A proline stands where a small loop turns into the last helix of the target, a bacterial four-helix bundle protein. The site around it, which extends to a neighbouring helix bearing several arginines, faces an antibody Fv.

Target sequence: MDDLRGRTKRLALNVIRFVGQLPGSMEGRIIGRQVLRSATSVGAHYRECRHSRSRAEFRSKLGLALQELEETLYWLELLKESKVSAGPGLEALMNECDELIAILIACIKTTKQSGKA

Starting design: VH: QVQLQQSGPRLVRPSQTLSLTCAISGDSITKSGSALSWIRQSPSRGLEWLGRTYLSFKWLNDYAVSVKSRITVNPDTSRNQFTLQLNSVTPEDTALYYCARARYDYRTGYGELIFYWGQGTLVTVSS VL: QSALTQPASVSGSPGQSITISCTGTSSDVGRYNNVNWYQQHPDKAPKVLLYEVSKRPSGVSSRFSGSKSGNTASLTISGLQAEDQADYHCSSYANNDVVVFGGGTKLTVL

Predicted complex (target, then binder):
């Protein structure tokens, strides 16, 4: 159920679809590119961290995925607050980002406890 | 299966507060992406969205302009339910009241909408 | 409350296609892709047929389709069947995160 590999890939796919529905204005295109880049990077970094050679490297790589996820949430917040986008679908994407952020923070914390994760 | 079960009085006197409860079974109201709404229906006005509560970093509310000064929608996470309070009612508030829950599933799916309505409660406001 | 305009009634014969319109403004239907359609049979709660203009929930027939152009959204029912006789409502997201409904359309199947 909590397969982070699959869940971060689904986030990327859902953001890809979401960006395709943004208005063609300069704001929609520029912010859309930013959120697309960051959202697709989350899963990429997560997959890299699974091949880490040490726990410190794992935490560092997982921290990169977390950074991209925080950035993704930020771009979605800008779309909402600038009124470029709105609606329950956008709210649900932001909530999924929040859940994944909490999960990654917990994973990083667990890894600091000598990798009992 | 998720079910929404409504309860509350069917007769309320003018100037009093209308209070309704919507209990949800089969799923938690704290599940991310949930919007918990009240909608009413009358022959003269059709469907009218009243407001919602939803969980972001905290519970937030949005209310229709027409009732914003009189309405409160509150979650009760310990009982897995949410309530409507509408103050200072008049006969114009007579309607069939529905609760509803909408959730987008981005966790295990690709943004499918899951949307359930309660059974409806006919509330009459009269002396 | 009827912030969105729908025809009061439409009719069709079994097997035909019919279209129900939902017209709003540039601050709701024209601004957001958050138009929903609901079917309501007598004495029943509404159920969602379409969301986000054209998406169908699981279990809704592909005979129901939706589109939007400018400030007008449309629900099309193809292959009309007797059980399609019902009231049809549209809703849209509007400015300030509120939802507005249309006045509803009674569909009669002849």
């Amino acid at each position: 159920m909590d397969d982070l590999r699959g869940r971060t890939k689904r986030l990327a796919l859902n953001v890809i679809r979401f960006v395709g529905q943004l208005p063609g204005s300069m704001e929609g295109r520029i912010i859309g590119r930013q959120v697309l880049r960051s959202a697709t990077s989350v899963g990429a970094h997560y997959r890299e961290c699974r091949h880490s050679r040490s726990r410190a490297e794992f935490r560092s790589k997982l921290g990169l995925a977390l950074q991209e996820l925080e950035e993704t949430l930020y771009w979605l917040e800008l779309l909402k607050e600038s009124k470029v986008s709105a609606g329950p679908g956008l709210e649900a994407l932001m909530n999924e980002c929040d859940e994944l952020i909490a999960i990654l923070i917990a994973c990083i914390k667990t890894t600091k406890q000598s990798g009992k994760a | 299966q998720v079910q929404l079960q409504q309860s509350g009085p069917r007769l309320v006197r003018p100037s009093q507060t209308l209070s309704l409860t919507c209990a949800i079974s089969g799923d938690s109201i704290t599940k991310s992406g949930s919007a918990l709404s009240w909608i009413r229906q009358s022959p003269s006005r059709g469907l009218e969205w009243l407001g919602r509560t939803y969980l972001s970093f905290k519970w937030l509310n949005d209310y229709a302009v027409s009732v914003k000064s009189r309405i409160t929608v509150n979650p009760d996470t310990s009982r897995n339910q949410f309530t409507l309070q509408l103050n200072s009612v008049t006969p114009e508030d007579t309607a069939l009241y529905y609760c509803a829950r909408a959730r987008y599933d981005y966790r295990t799916g690709y943004g499918e909408l899951i949307f359930y309505w309660g059974q409806g409660t006919l509330v009459t406001v009269s002396s | 409350q009827s912030a969105l305009t729908q025809p009061a009634s439409v009719s069709g014969s079994p097997g035909q296609s019919i279209t129900i319109s939902c017209t709003g403004t540039s601050s709701d239907v024209g601004r957001y892709n958050n138009v929903n359609w609901y079917q309501q049979h007598p004495d029943k709660a509404p159920k969602v047929l379409l969301y986000e203009v054209s998406k169908r929930p699981s279990g809704v027939s592909s005979r129901f389709s939706g589109s939007k152009s400018g400030n007008t959204a449309s629900l099309t029912i193809s292959g009309l069947q007797a059980e399609d006789q019902a009231d049809y409502h549209c809703s849209s997201y509007a400015n300030n995160d509120v939802v507005v409904f249309g006045g509803g359309t009674k569909l009669t199947v002849l």

Every structure and binding outcome described here comes from computation, not experiment. Antibody residues are marked HC (heavy chain) or LC (light chain) and numbered sequentially along each chain; unmarked residues, including that proline, P88, are the target's. Each round is compared with the reference, the best design so far.

Round 1 introduces HC S32D and LC Y32R, and predicted binding deteriorates sharply. In the reference, HC S32 hydrogen-bonds to E99 and LC Y32 rests against A86. The variant cannot be placed reliably, so its contacts are unknown. Aspartate may repel E99, and arginine may be a poor replacement for a ring lying against alanine.

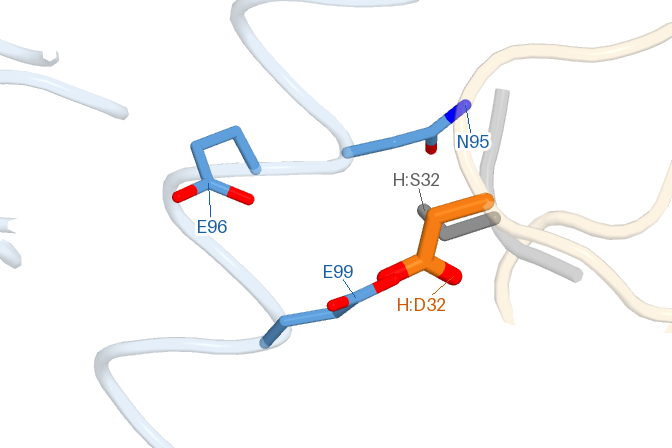
HC S32D overlaid on the reference pose near N95, E96 and E99, with the old side chain gray, the new one orange and target residues blue. The close-ups each come from a single predicted structure, whose polar contacts are dashed; a bond that most other predictions lack is treated as absent in the text.

For the HC Y54E and HC G109S variant of round 2, the modelled interface is far weaker. HC Y54 originally lies against E91, while HC G109 grazes R10 and N14. No dependable pose emerges, but a glutamate beside E91 would plausibly bring two negative charges together.

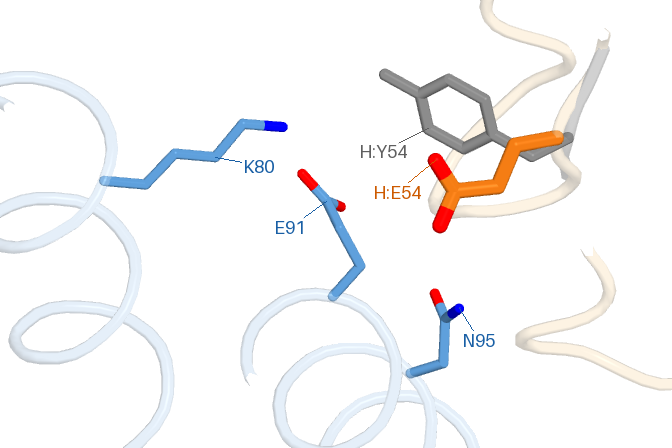
HC Y54E overlaid on the reference pose, with target K80, E91 and N95.

Round 3 considers HC R107N, HC Y110Q and LC Y93H, which are expected to worsen binding greatly. In the reference, HC R107 pairs with D2, lies against the like-charged R7 and makes a backbone hydrogen bond to R10. HC Y110 covers R10 and L13, and LC Y93 covers A86 through P88. The variant's placement is uncertain; its smaller polar side chains may supply too little packing surface.

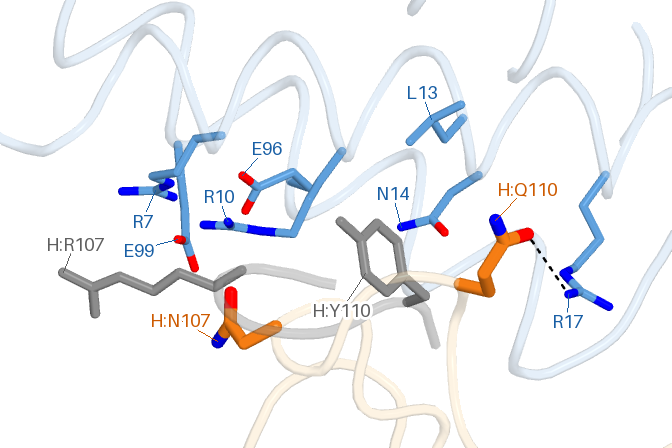
HC R107N and HC Y110Q, with target R7, R10, L13 and R17.

For round 4, HC T108S with HC Y110P, the predicted outcome is a large loss of affinity. HC T108 only brushes R10, whereas HC Y110 adds a backbone hydrogen bond with R17 to its packing. Proline removes the aromatic ring and may distort CDR-H3, though there is no trustworthy pose to confirm this.

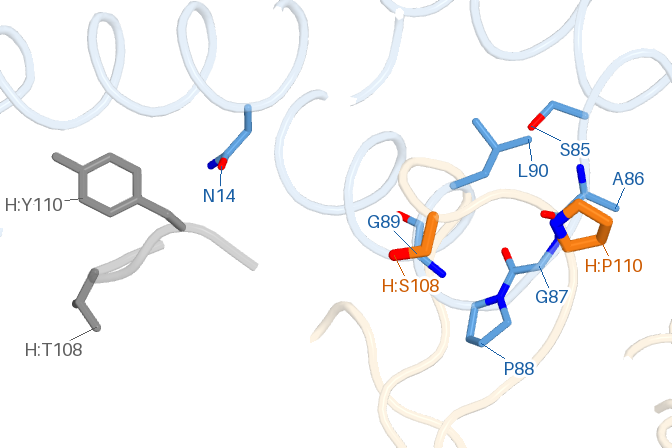
HC Y110P and HC T108S overlaid on the reference pose, with target N14 and S85 through L90.

In the presence of HC Y54R, HC F57K and HC R107E, in round 5, modelled binding appears enhanced. HC R54 turns packing against E91 into a salt bridge, despite nearby K80. HC K57 reaches D98, where phenylalanine had no stable contact. HC E107 gives up the D2 salt bridge but keeps the backbone bond to R10 and probably relieves repulsion from R7. All three substitutions are carried forward, their individual shares unresolved.

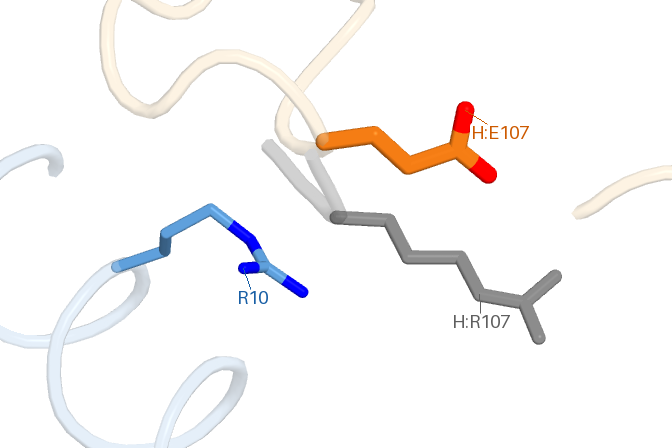
HC R107E beside target R10, with the earlier binder overlaid on the new pose.

With HC G33I, HC S56N and HC G109Y, the round 6 binder is predicted to be much looser than the new reference. HC I33 gains packing against A92, and HC N56 preserves the hydrogen bond to N95. However, HC Y109 loses glycine's backbone bond to R17 and merely skims N14, while HC Y110 loses its packing on R17. The loop may need glycine's flexibility here.

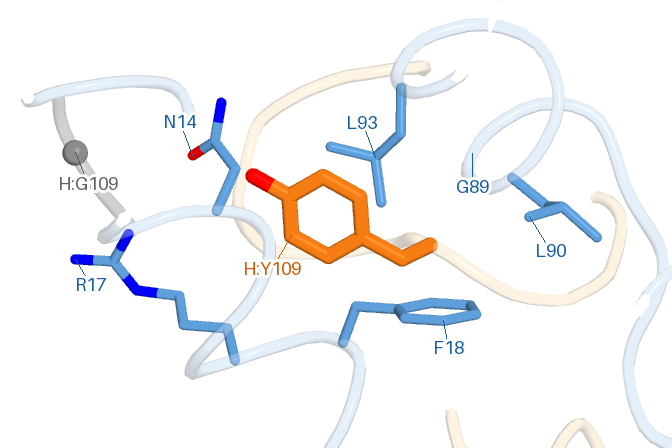
HC G109Y among target N14, R17, F18 and L93.

Round 7 introduces HC E107D and LC N95I, and predicted binding improves. LC I95 packs against K83, which asparagine hardly reached, plausibly using the lysine's hydrocarbon stem, and LC Y32 gains contact with V84. The shorter HC D107 keeps its negative charge but now only brushes R10. Both substitutions enter the reference.

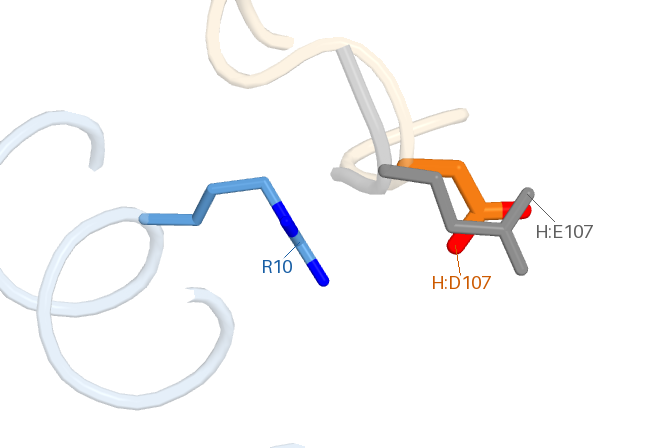
HC E107D beside target R10.

For the HC R54Y and HC R103G variant of round 8, the modelled interface is stronger. The restored tyrosine trades the E91 salt bridge for packing against P88 and E91. HC 103 has no stable target contact before or after, so any effect is presumably indirect, perhaps through loop shape. HC R52 gains P88 and HC Y106 gains G89 and a backbone bond to N14, while HC Y104 leaves P88 and G89 and HC S32 releases E99. Both substitutions are retained.

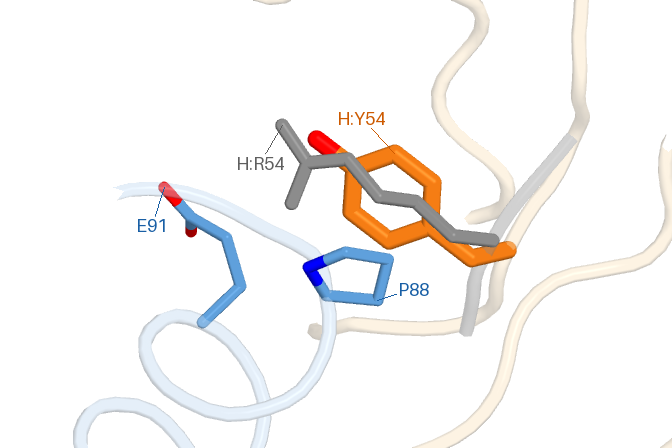
HC R54Y with target P88 and E91.

Round 9 considers HC S34V, HC D107R and LC N34L, which are expected to worsen binding. HC R107 recovers the backbone bond to R10 but returns a positive charge to the side of R7. LC L34 exchanges a hydrogen bond to Q21 for packing against A86, and HC V34 loses a marginal contact with P88. HC R52 and HC Y54 also leave P88, and the HC K57 salt bridge to D98 breaks, so several causes are possible.

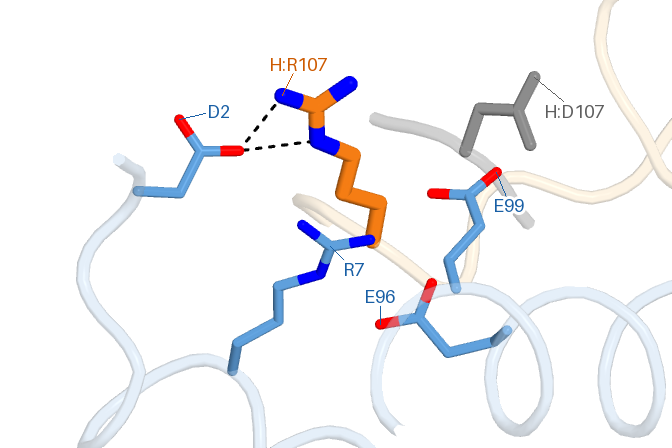
HC D107R with target D2, R7, E96 and E99.

For round 10, HC K57Y with HC D107R, the predicted outcome is a large loss of affinity. HC Y57 touches M94 and D98 but cannot reproduce lysine's salt bridge. HC R107 pairs with E99 yet again crowds R7, and the binder shifts, taking HC R52 and HC Y54 off P88. The new charge pair apparently fails to compensate.

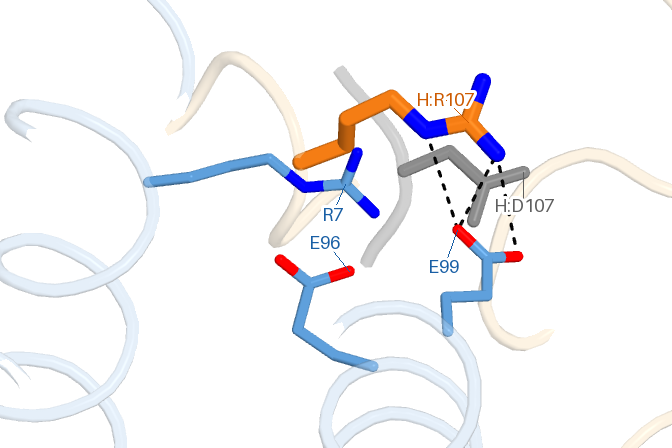
HC D107R with target R7, E96 and E99.

In the presence of HC Y104L, HC Y110V and HC E112Y, in round 11, modelled binding appears greatly diminished. The smaller aliphatic residues give up packing against Q21 at HC 104 and against R10 and L13 at HC 110. HC Y112 meets P88 in a shifted pose, and glutamate's salt bridge to R17 is gone. Together these changes probably loosen the hold of CDR-H3 on the arginine-bearing helix.

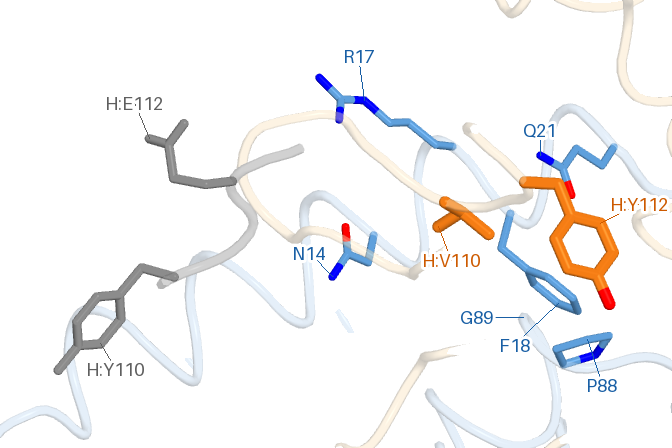
HC Y110V and HC E112Y, with target N14, R17, Q21 and P88.

With HC S34A and LC R31K, the round 12 binder is predicted to be roughly on par with the reference, which stays in place. HC A34 grazes P88 as serine did. LC K31 rests against P23, whereas arginine packed against K83 and hydrogen-bonded to its backbone. New CDR-H2 contacts with G87 and E91 may offset the losses, which include the HC E112 salt bridge.

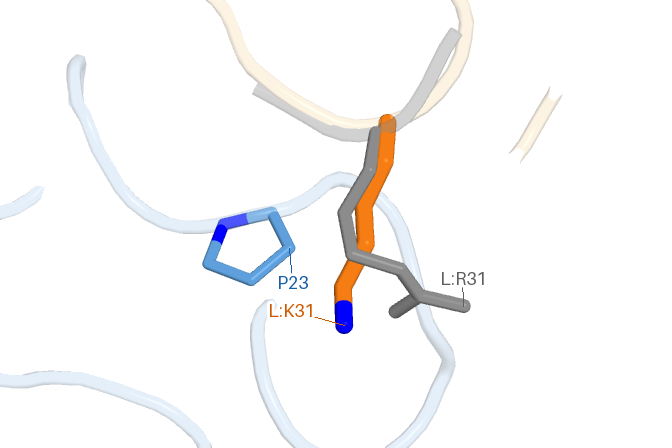
LC R31K beside target P23.

Round 13 introduces HC R52W and LC N34Y, and predicted binding persists essentially unchanged. Tryptophan lies against P88 as arginine did, and tyrosine keeps the hydrogen bond to Q21 while adding packing there. Both seem to preserve their predecessors' roles, although LC R31 loses its bond to K83 and LC N33 leaves P23. Neither substitution is kept.

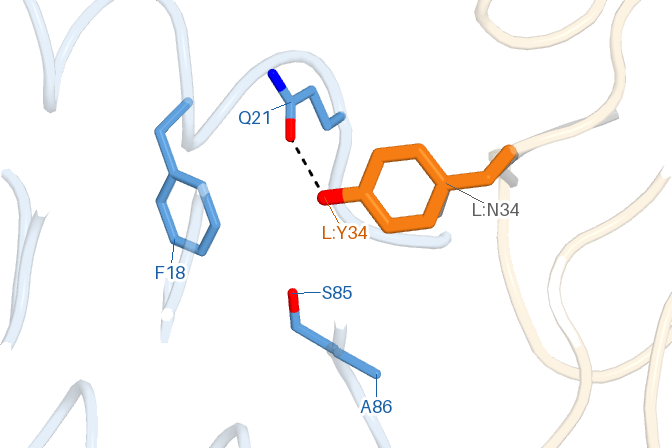
LC N34Y with target F18, Q21, S85 and A86.

For the HC E112W, LC Y32H and LC E52I variant of round 14, the modelled interface is far weaker. HC W112 meets G89 instead of pairing with R17. LC H32 contacts Q21, whereas tyrosine covered V84 through A86, and LC I52 loses glutamate's contact with Q21. The pose shifts and HC Y106 leaves N14 and G89, suggesting disruption across both chains.

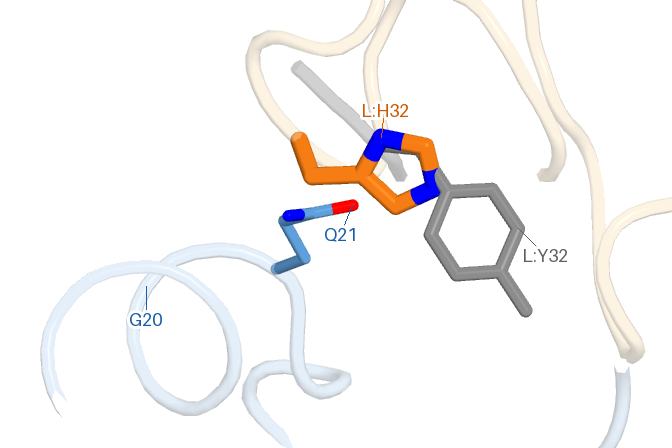
LC Y32H with target G20 and Q21.

Round 15 considers HC D105E, HC Y106N and LC D97S, which are expected to worsen binding greatly. HC Y106 spans N14, G89 and L93, while asparagine only skims N14. The binder shifts, HC Y110 leaves R10 and L13, and HC G111 loses its backbone bond to N14. Since both aspartates made only marginal contacts, the missing ring is the likeliest cause, though it is not tested alone.

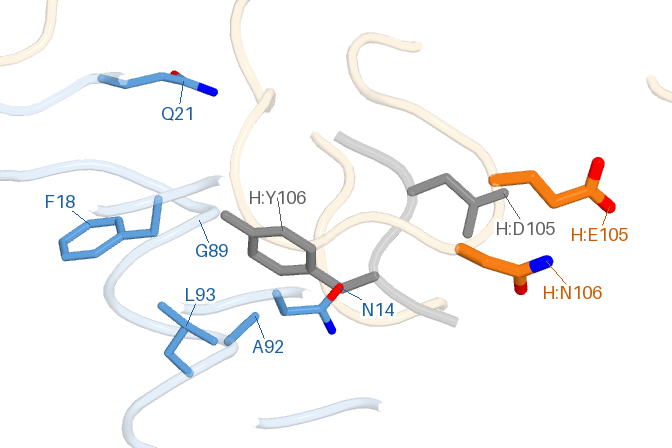
HC Y106N and HC D105E, with target N14, G89, A92 and L93.

The best design overall is that of round 8, predicted to bind far better than the start. Its net substitutions are HC F57K, HC R103G, HC R107D and LC N95I.

Final design: VH: QVQLQQSGPRLVRPSQTLSLTCAISGDSITKSGSALSWIRQSPSRGLEWLGRTYLSKKWLNDYAVSVKSRITVNPDTSRNQFTLQLNSVTPEDTALYYCARAGYDYDTGYGELIFYWGQGTLVTVSS VL: QSALTQPASVSGSPGQSITISCTGTSSDVGRYNNVNWYQQHPDKAPKVLLYEVSKRPSGVSSRFSGSKSGNTASLTISGLQAEDQADYHCSSYAINDVVVFGGGTKLTVL

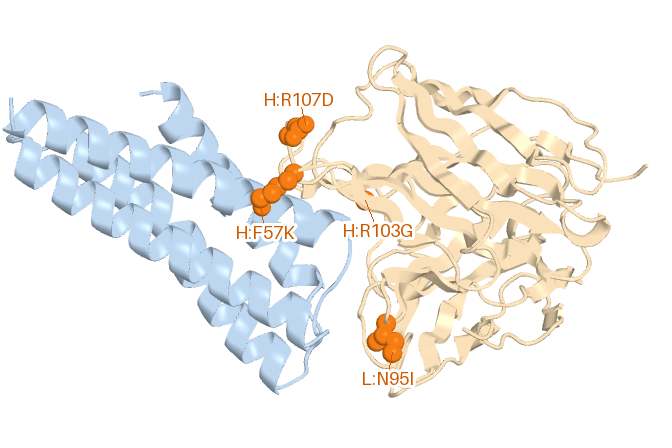
The final complex, with the target pale blue, the binder pale orange and side chains that differ from the start as orange spheres.

The predictions favor aromatic coverage of both helices and the loop before P88: HC Y106 across N14, G89 and L93, HC Y110 on R10 and L13, HC Y54 on P88 and E91, and LC Y32 and LC Y93 along V84 through G87. Around these rings they favor lysine at HC 57 opposite D98, an acidic residue at HC 107 near R10, glutamate at HC 112 opposite R17, a hydrophobic side chain at LC 95 against K83, and a hydrogen-bonding partner for Q21 at LC 34. HC 34, HC 52 and LC 31 appear to tolerate some change.

They disfavor replacing those tyrosines with smaller side chains, returning arginine to HC 107, placing acids at HC 32 or HC 54, putting aromatic bulk at HC 112, and enlarging HC G109. Because every round changes several residues together, each of these preferences remains an inference.